Researcher: The target is a bacterial WxL domain-containing protein: MKFSKVMIPTLATIALGMSVMGTPASAATTAETKLTQSITGGEHNVAVTPVSNFNAVTLSGETQVTNANPGVLTVTDATGSGNGWRINVKADQFKVNGDAKSNRTLPKGSLVLNSGGAAITKIGGTSSPNPEFKTANFIIDTDNQVTILSAKKDEGMGKYNVSFNDKSMALTLNPHSTYVENKAGATSYESKLTYSIVTGP

The starting minibinder is: MSAEELRELYEFMLEELKNGKSKFFVVDSRRDGDVYTYTQRMAVLVIDRPLTEEEAREIARRLLKRFVERLEER

Modeller: All structures and binding outcomes here come from computed predictions, not measurements.

Researcher: The first mutant is K23->W + M42->D + L45->S. Binder K23 touches target V51 and S52, M42 meets target V51, F94 and L193, and L45 contacts target V57 and S188. What happens?

Modeller: Predicted affinity falls, and no reliable complex emerges. Burying aspartate among hydrophobic residues is a plausible cause, though the swaps aren't separated.

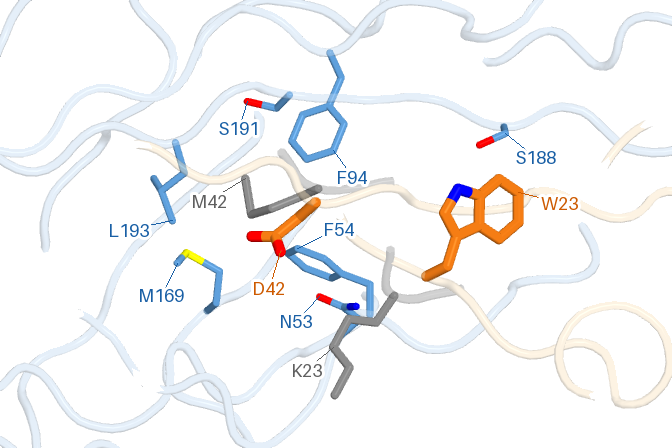
M42->D and K23->W near target F54, F94 and L193, with old side chains gray, new ones orange and target residues blue. Each close-up shows one of several predicted models, with close polar atoms joined by dashes; some don't hold up in repeat predictions, and the text doesn't count them.

Researcher: What about Y36->L + T39->R + Q40->L? Y36 lies against target N45 and V46, while T39 and Q40 hydrogen-bond to target T194 and the V51 backbone, respectively.

Modeller: It scores below the parent sequence, with no dependable placement. Arginine might repel target K192, but any of these swaps could contribute.

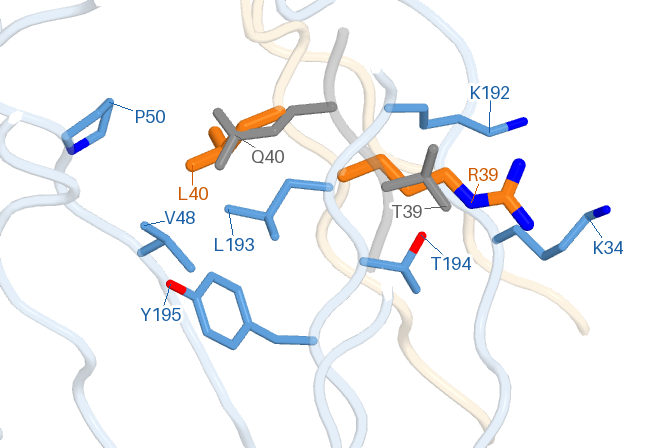
Q40->L and T39->R beside target V48, K192 and T194.

Researcher: And Y36->K + Q40->E + R70->E? Two of those positions change again, along with R70, which forms a salt bridge with target E190.

Modeller: The trio is predicted to diminish binding, and the docking is uncertain. One possible reason is that E70 turns attraction to target E190 into repulsion.

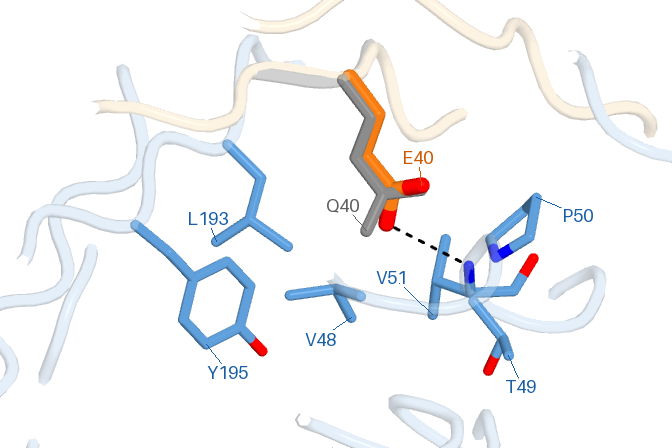
Q40->E near target V48, V51 and L193.

Researcher: Take Q40->L + I47->Y + L63->I. Q40 touches target V48, I47 rests against target T58 and A186, and L63 grazes target S188 and E190.

Modeller: Predicted affinity is about unchanged, so the parent sequence stays. In a shifted pose, L40 meets target V48, P50 and Y195, Y47 meets target A56 and A186, and I63 lacks a stable partner. Positions 40 and 47 keep their strand pairing, which may explain the tolerance.

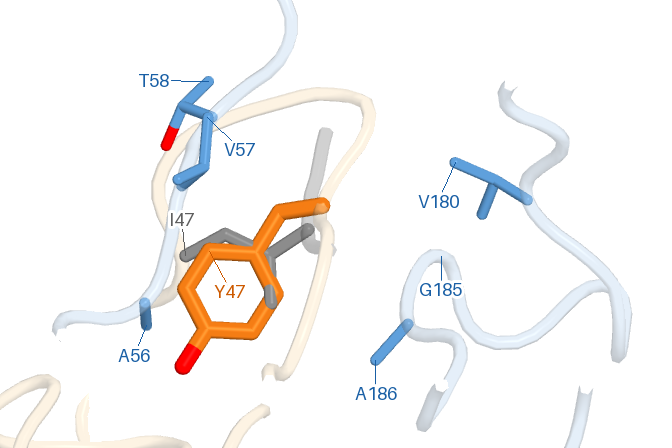
I47->Y beside target A56, T58 and A186.

Researcher: What does T39->E do alone? The threonine touches target K192 and hydrogen-bonds to target T194.

Modeller: Predicted affinity is lower, with no convincing arrangement. Glutamate looks complementary to the lysine, but threonine's branched, strand-favoring shape may matter more.

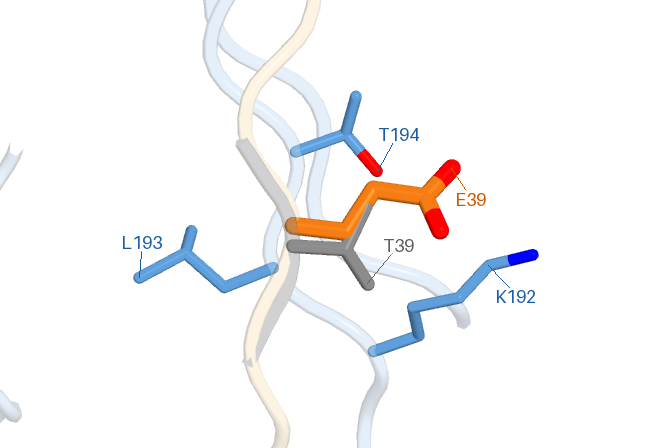
T39->E alongside target K192, L193 and T194.

Researcher: And K23->I, where lysine lies against target V51 and S52?

Modeller: It scores about level with the parent sequence and isn't kept. I23 touches target N53 instead, suggesting the lysine's charge is dispensable.

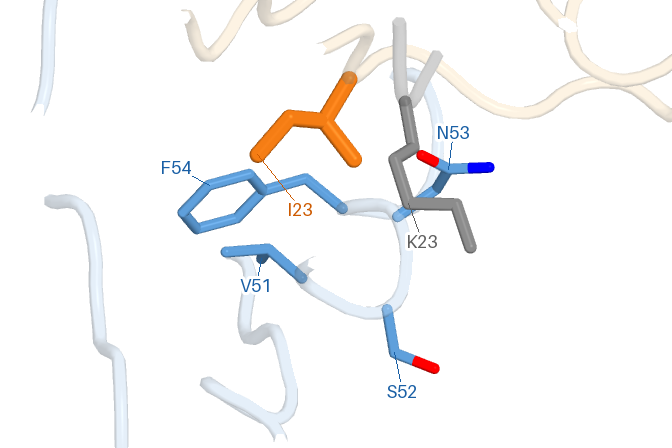
K23->I near target V51, S52 and N53.

Researcher: Consider M42->N + R62->K + R66->N. M42 sits against target F94 and L193, while R62 and R66 form salt bridges with target E181 and E190, respectively.

Modeller: Predicted affinity falls, and the binder can't be placed reliably. Losing hydrophobic packing at 42 or the charge pair at 66 could account for it.

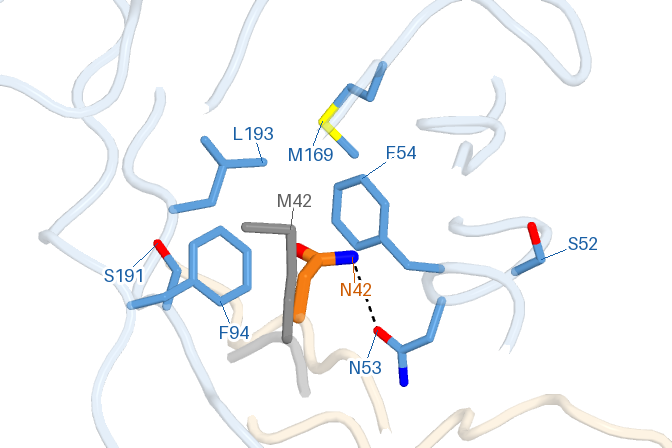
M42->N among target F54, F94, M169 and L193.

Researcher: How about K23->F + Y36->R + L51->M? K23 touches target V51 and S52, Y36 touches target N45 and V46, and L51 brushes target A186.

Modeller: Predicted affinity rises sharply, and this becomes the parent sequence. The binder shifts: F23 meets target A56, M51 meets target G185, and R36 lies against target I197, keeping their backbone bond. Binder I59 also gains target A186. A better overall fit seems likely, but no single swap can be credited.

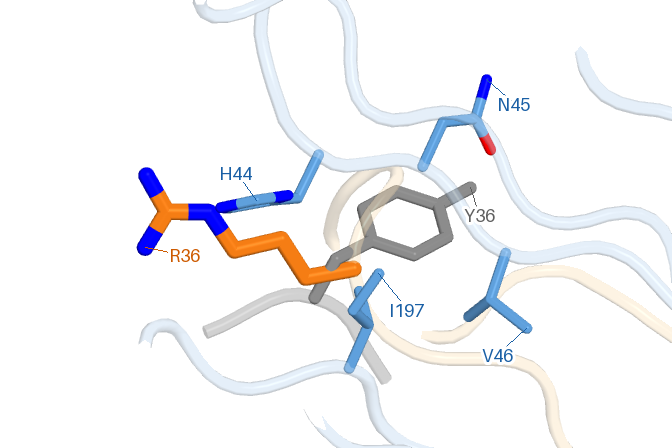
Y36->R beside target N45, V46 and I197.

Researcher: What about I59->R, at the helix position now touching target A186?

Modeller: That scores far below the parent sequence. R59 still reaches the alanine, but the pose moves and binder R66 loses its hydrogen bond to target S188. A long, charged side chain probably suits this small nonpolar contact poorly.

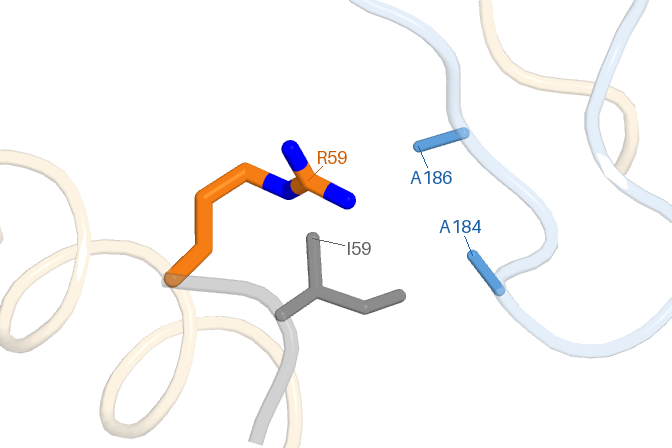
I59->R near target A184 and A186.

Researcher: And S22->G? This first-strand serine pairs through its backbone with target V57.

Modeller: The swap is predicted to boost binding greatly and is carried forward. G22 keeps that pairing as the binder resettles. Binder L9 and F12 now reach target F54, and binder F24 gains a backbone bond to target N55. Glycine's small size or flexibility may permit this arrangement.

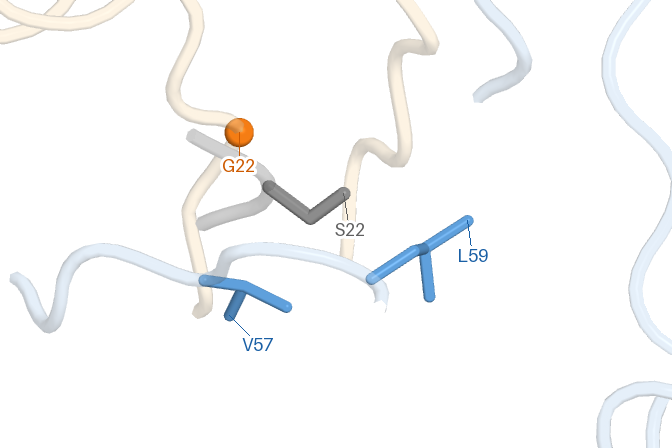
S22->G beside target V57 and L59.

Researcher: R41 sits against target K192, positive beside positive. What does R41->F do?

Modeller: Predicted affinity is much lower. F41 still touches the lysine, but binder L9 and F12 leave target F54 as the pose shifts. That loss may outweigh any relief of repulsion, though the local contacts don't explain the movement.

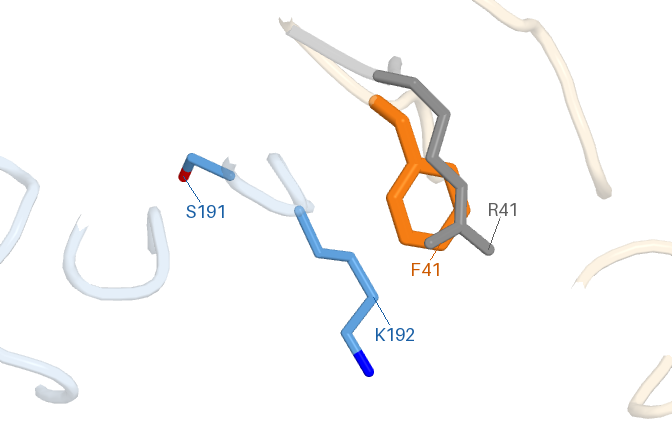
R41->F next to target S191 and K192.

Researcher: And D48->N? This loop aspartate touches target V180 and makes a backbone bond with target G185.

Modeller: Predicted affinity falls steeply. N48 retains both contacts, yet binder G22 loses its pairing with target V57, and the first helix leaves target F54. The charge may matter, but these contacts don't show how.

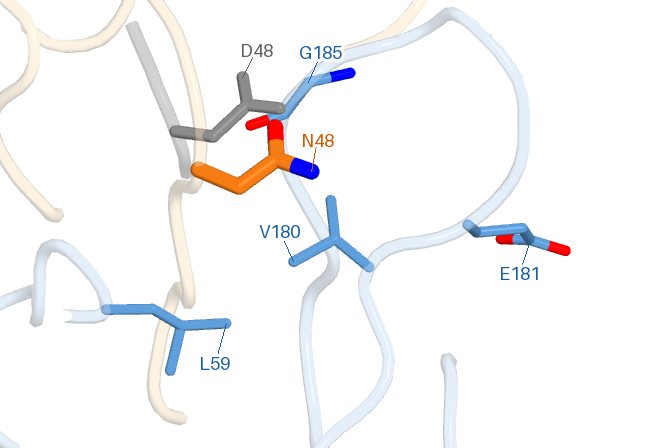
D48->N near target V180, E181 and G185.

Researcher: What follows from I47->A, where isoleucine rests against target G185 and A186?

Modeller: The mutant scores far below the parent sequence. A47 still touches target A186 and gains backbone bonds to target V57 and L59, but the helix contacts with target F54 disappear. Since tyrosine is tolerated here in an earlier combination, side-chain bulk may help position the binder.

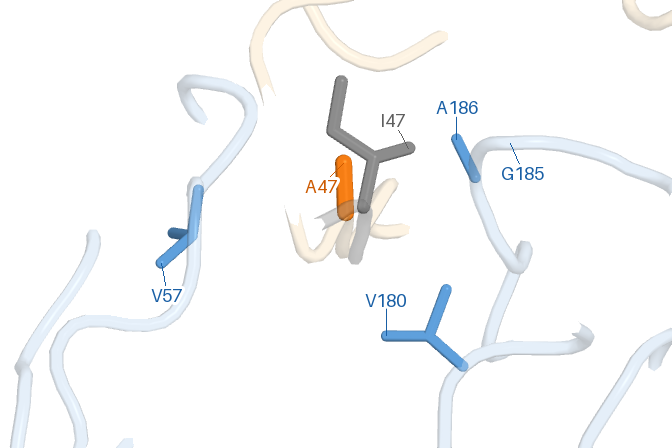
I47->A beside target V57, G185 and A186.

Researcher: How does T39->E fare in the current parent sequence, where threonine touches target K192 and T194?

Modeller: It is predicted to diminish binding strongly. E39 keeps both neighbors, but binder L9 and F12 move from target F54 to target F3. Again, threonine may support the strand better than a long, charged residue.

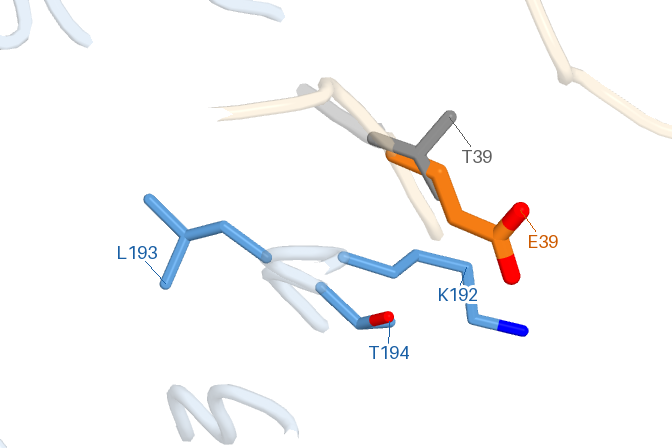
T39->E with target K192, L193 and T194.

Researcher: Consider K21->H + Q40->V + M42->Y. K21 touches target A56, Q40 hydrogen-bonds to target Y195 and the P70 backbone, and M42 nestles among target F94, L111, M169 and L193.

Modeller: Predicted affinity is far lower. H21 only grazes target A56, V40 trades the side-chain hydrogen bonds for contact with target V48 and P50, and Y42 exchanges target F94 and L111 for N53 and F54. Tyrosine may fit the pocket poorly, but its effect isn't isolated.

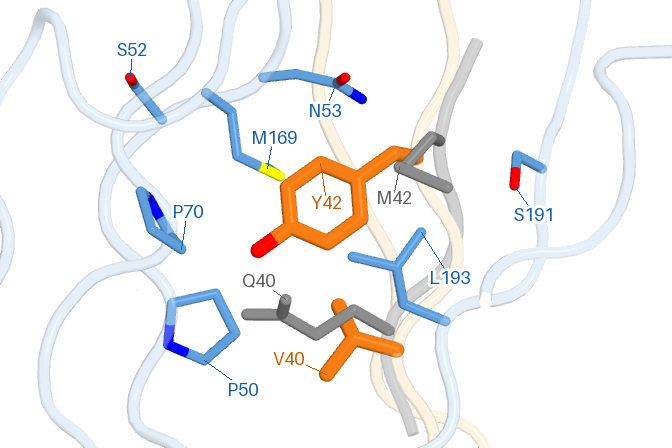
M42->Y and Q40->V near target P50, P70, M169 and L193.

Researcher: And Y38->A? The tyrosine lies against target A47 and V48 and hydrogen-bonds to the latter's backbone.

Modeller: Predicted affinity falls a long way. A38 still touches both and stays paired with target Y195, so the missing ring and hydroxyl bond are the likely cause.

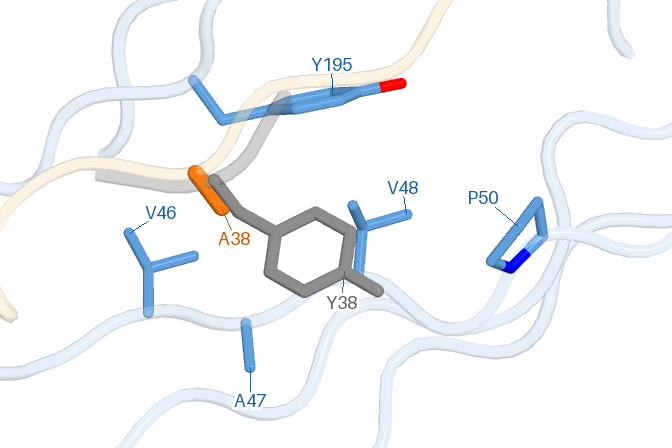
Y38->A among target A47, V48 and Y195.

Researcher: Which design is best overall?

Modeller: The one carrying S22->G + K23->F + Y36->R + L51->M, whose predicted affinity is far higher than the start's: MSAEELRELYEFMLEELKNGKGFFFVVDSRRDGDVRTYTQRMAVLVIDRPMTEEEAREIARRLLKRFVERLEER

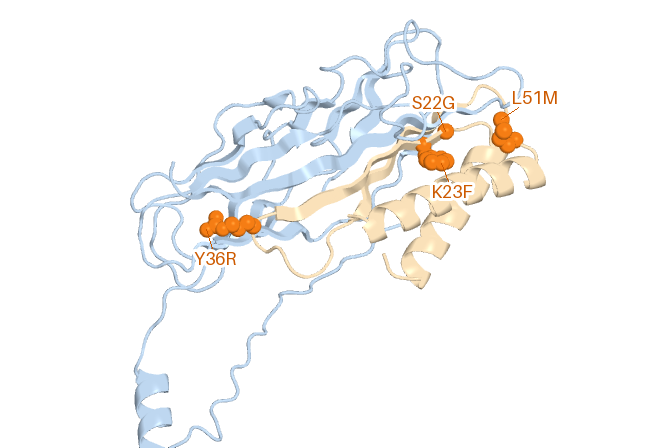
The final complex, with the target pale blue, the binder pale orange and side chains differing from the start as orange spheres.

Researcher: What does this target want from a binder?

Modeller: The predictions favor an extended binder segment, positions 36 to 48, paired backbone to backbone along target G185 to I197. Within it they favor aromatic Y38, branched T39, R41, a bulky residue at 47 and D48, with hydrophobic M42, V44 and V46 facing target F94, L171 and L59, respectively.

On the binder's first strand, they favor glycine at 22, in a pose where binder L9 and F12 cover target F54. Binder R66 and R70 supply positive charge opposite target E190. Binder F23, R36 and M51 are supported only as a set.

The predictions argue against charge at 39 or 59, alanine at 38 or 47 and, more tentatively, polar replacements at 42. Even a swap that keeps its local contacts can lower predicted affinity while the rest of the binder shifts.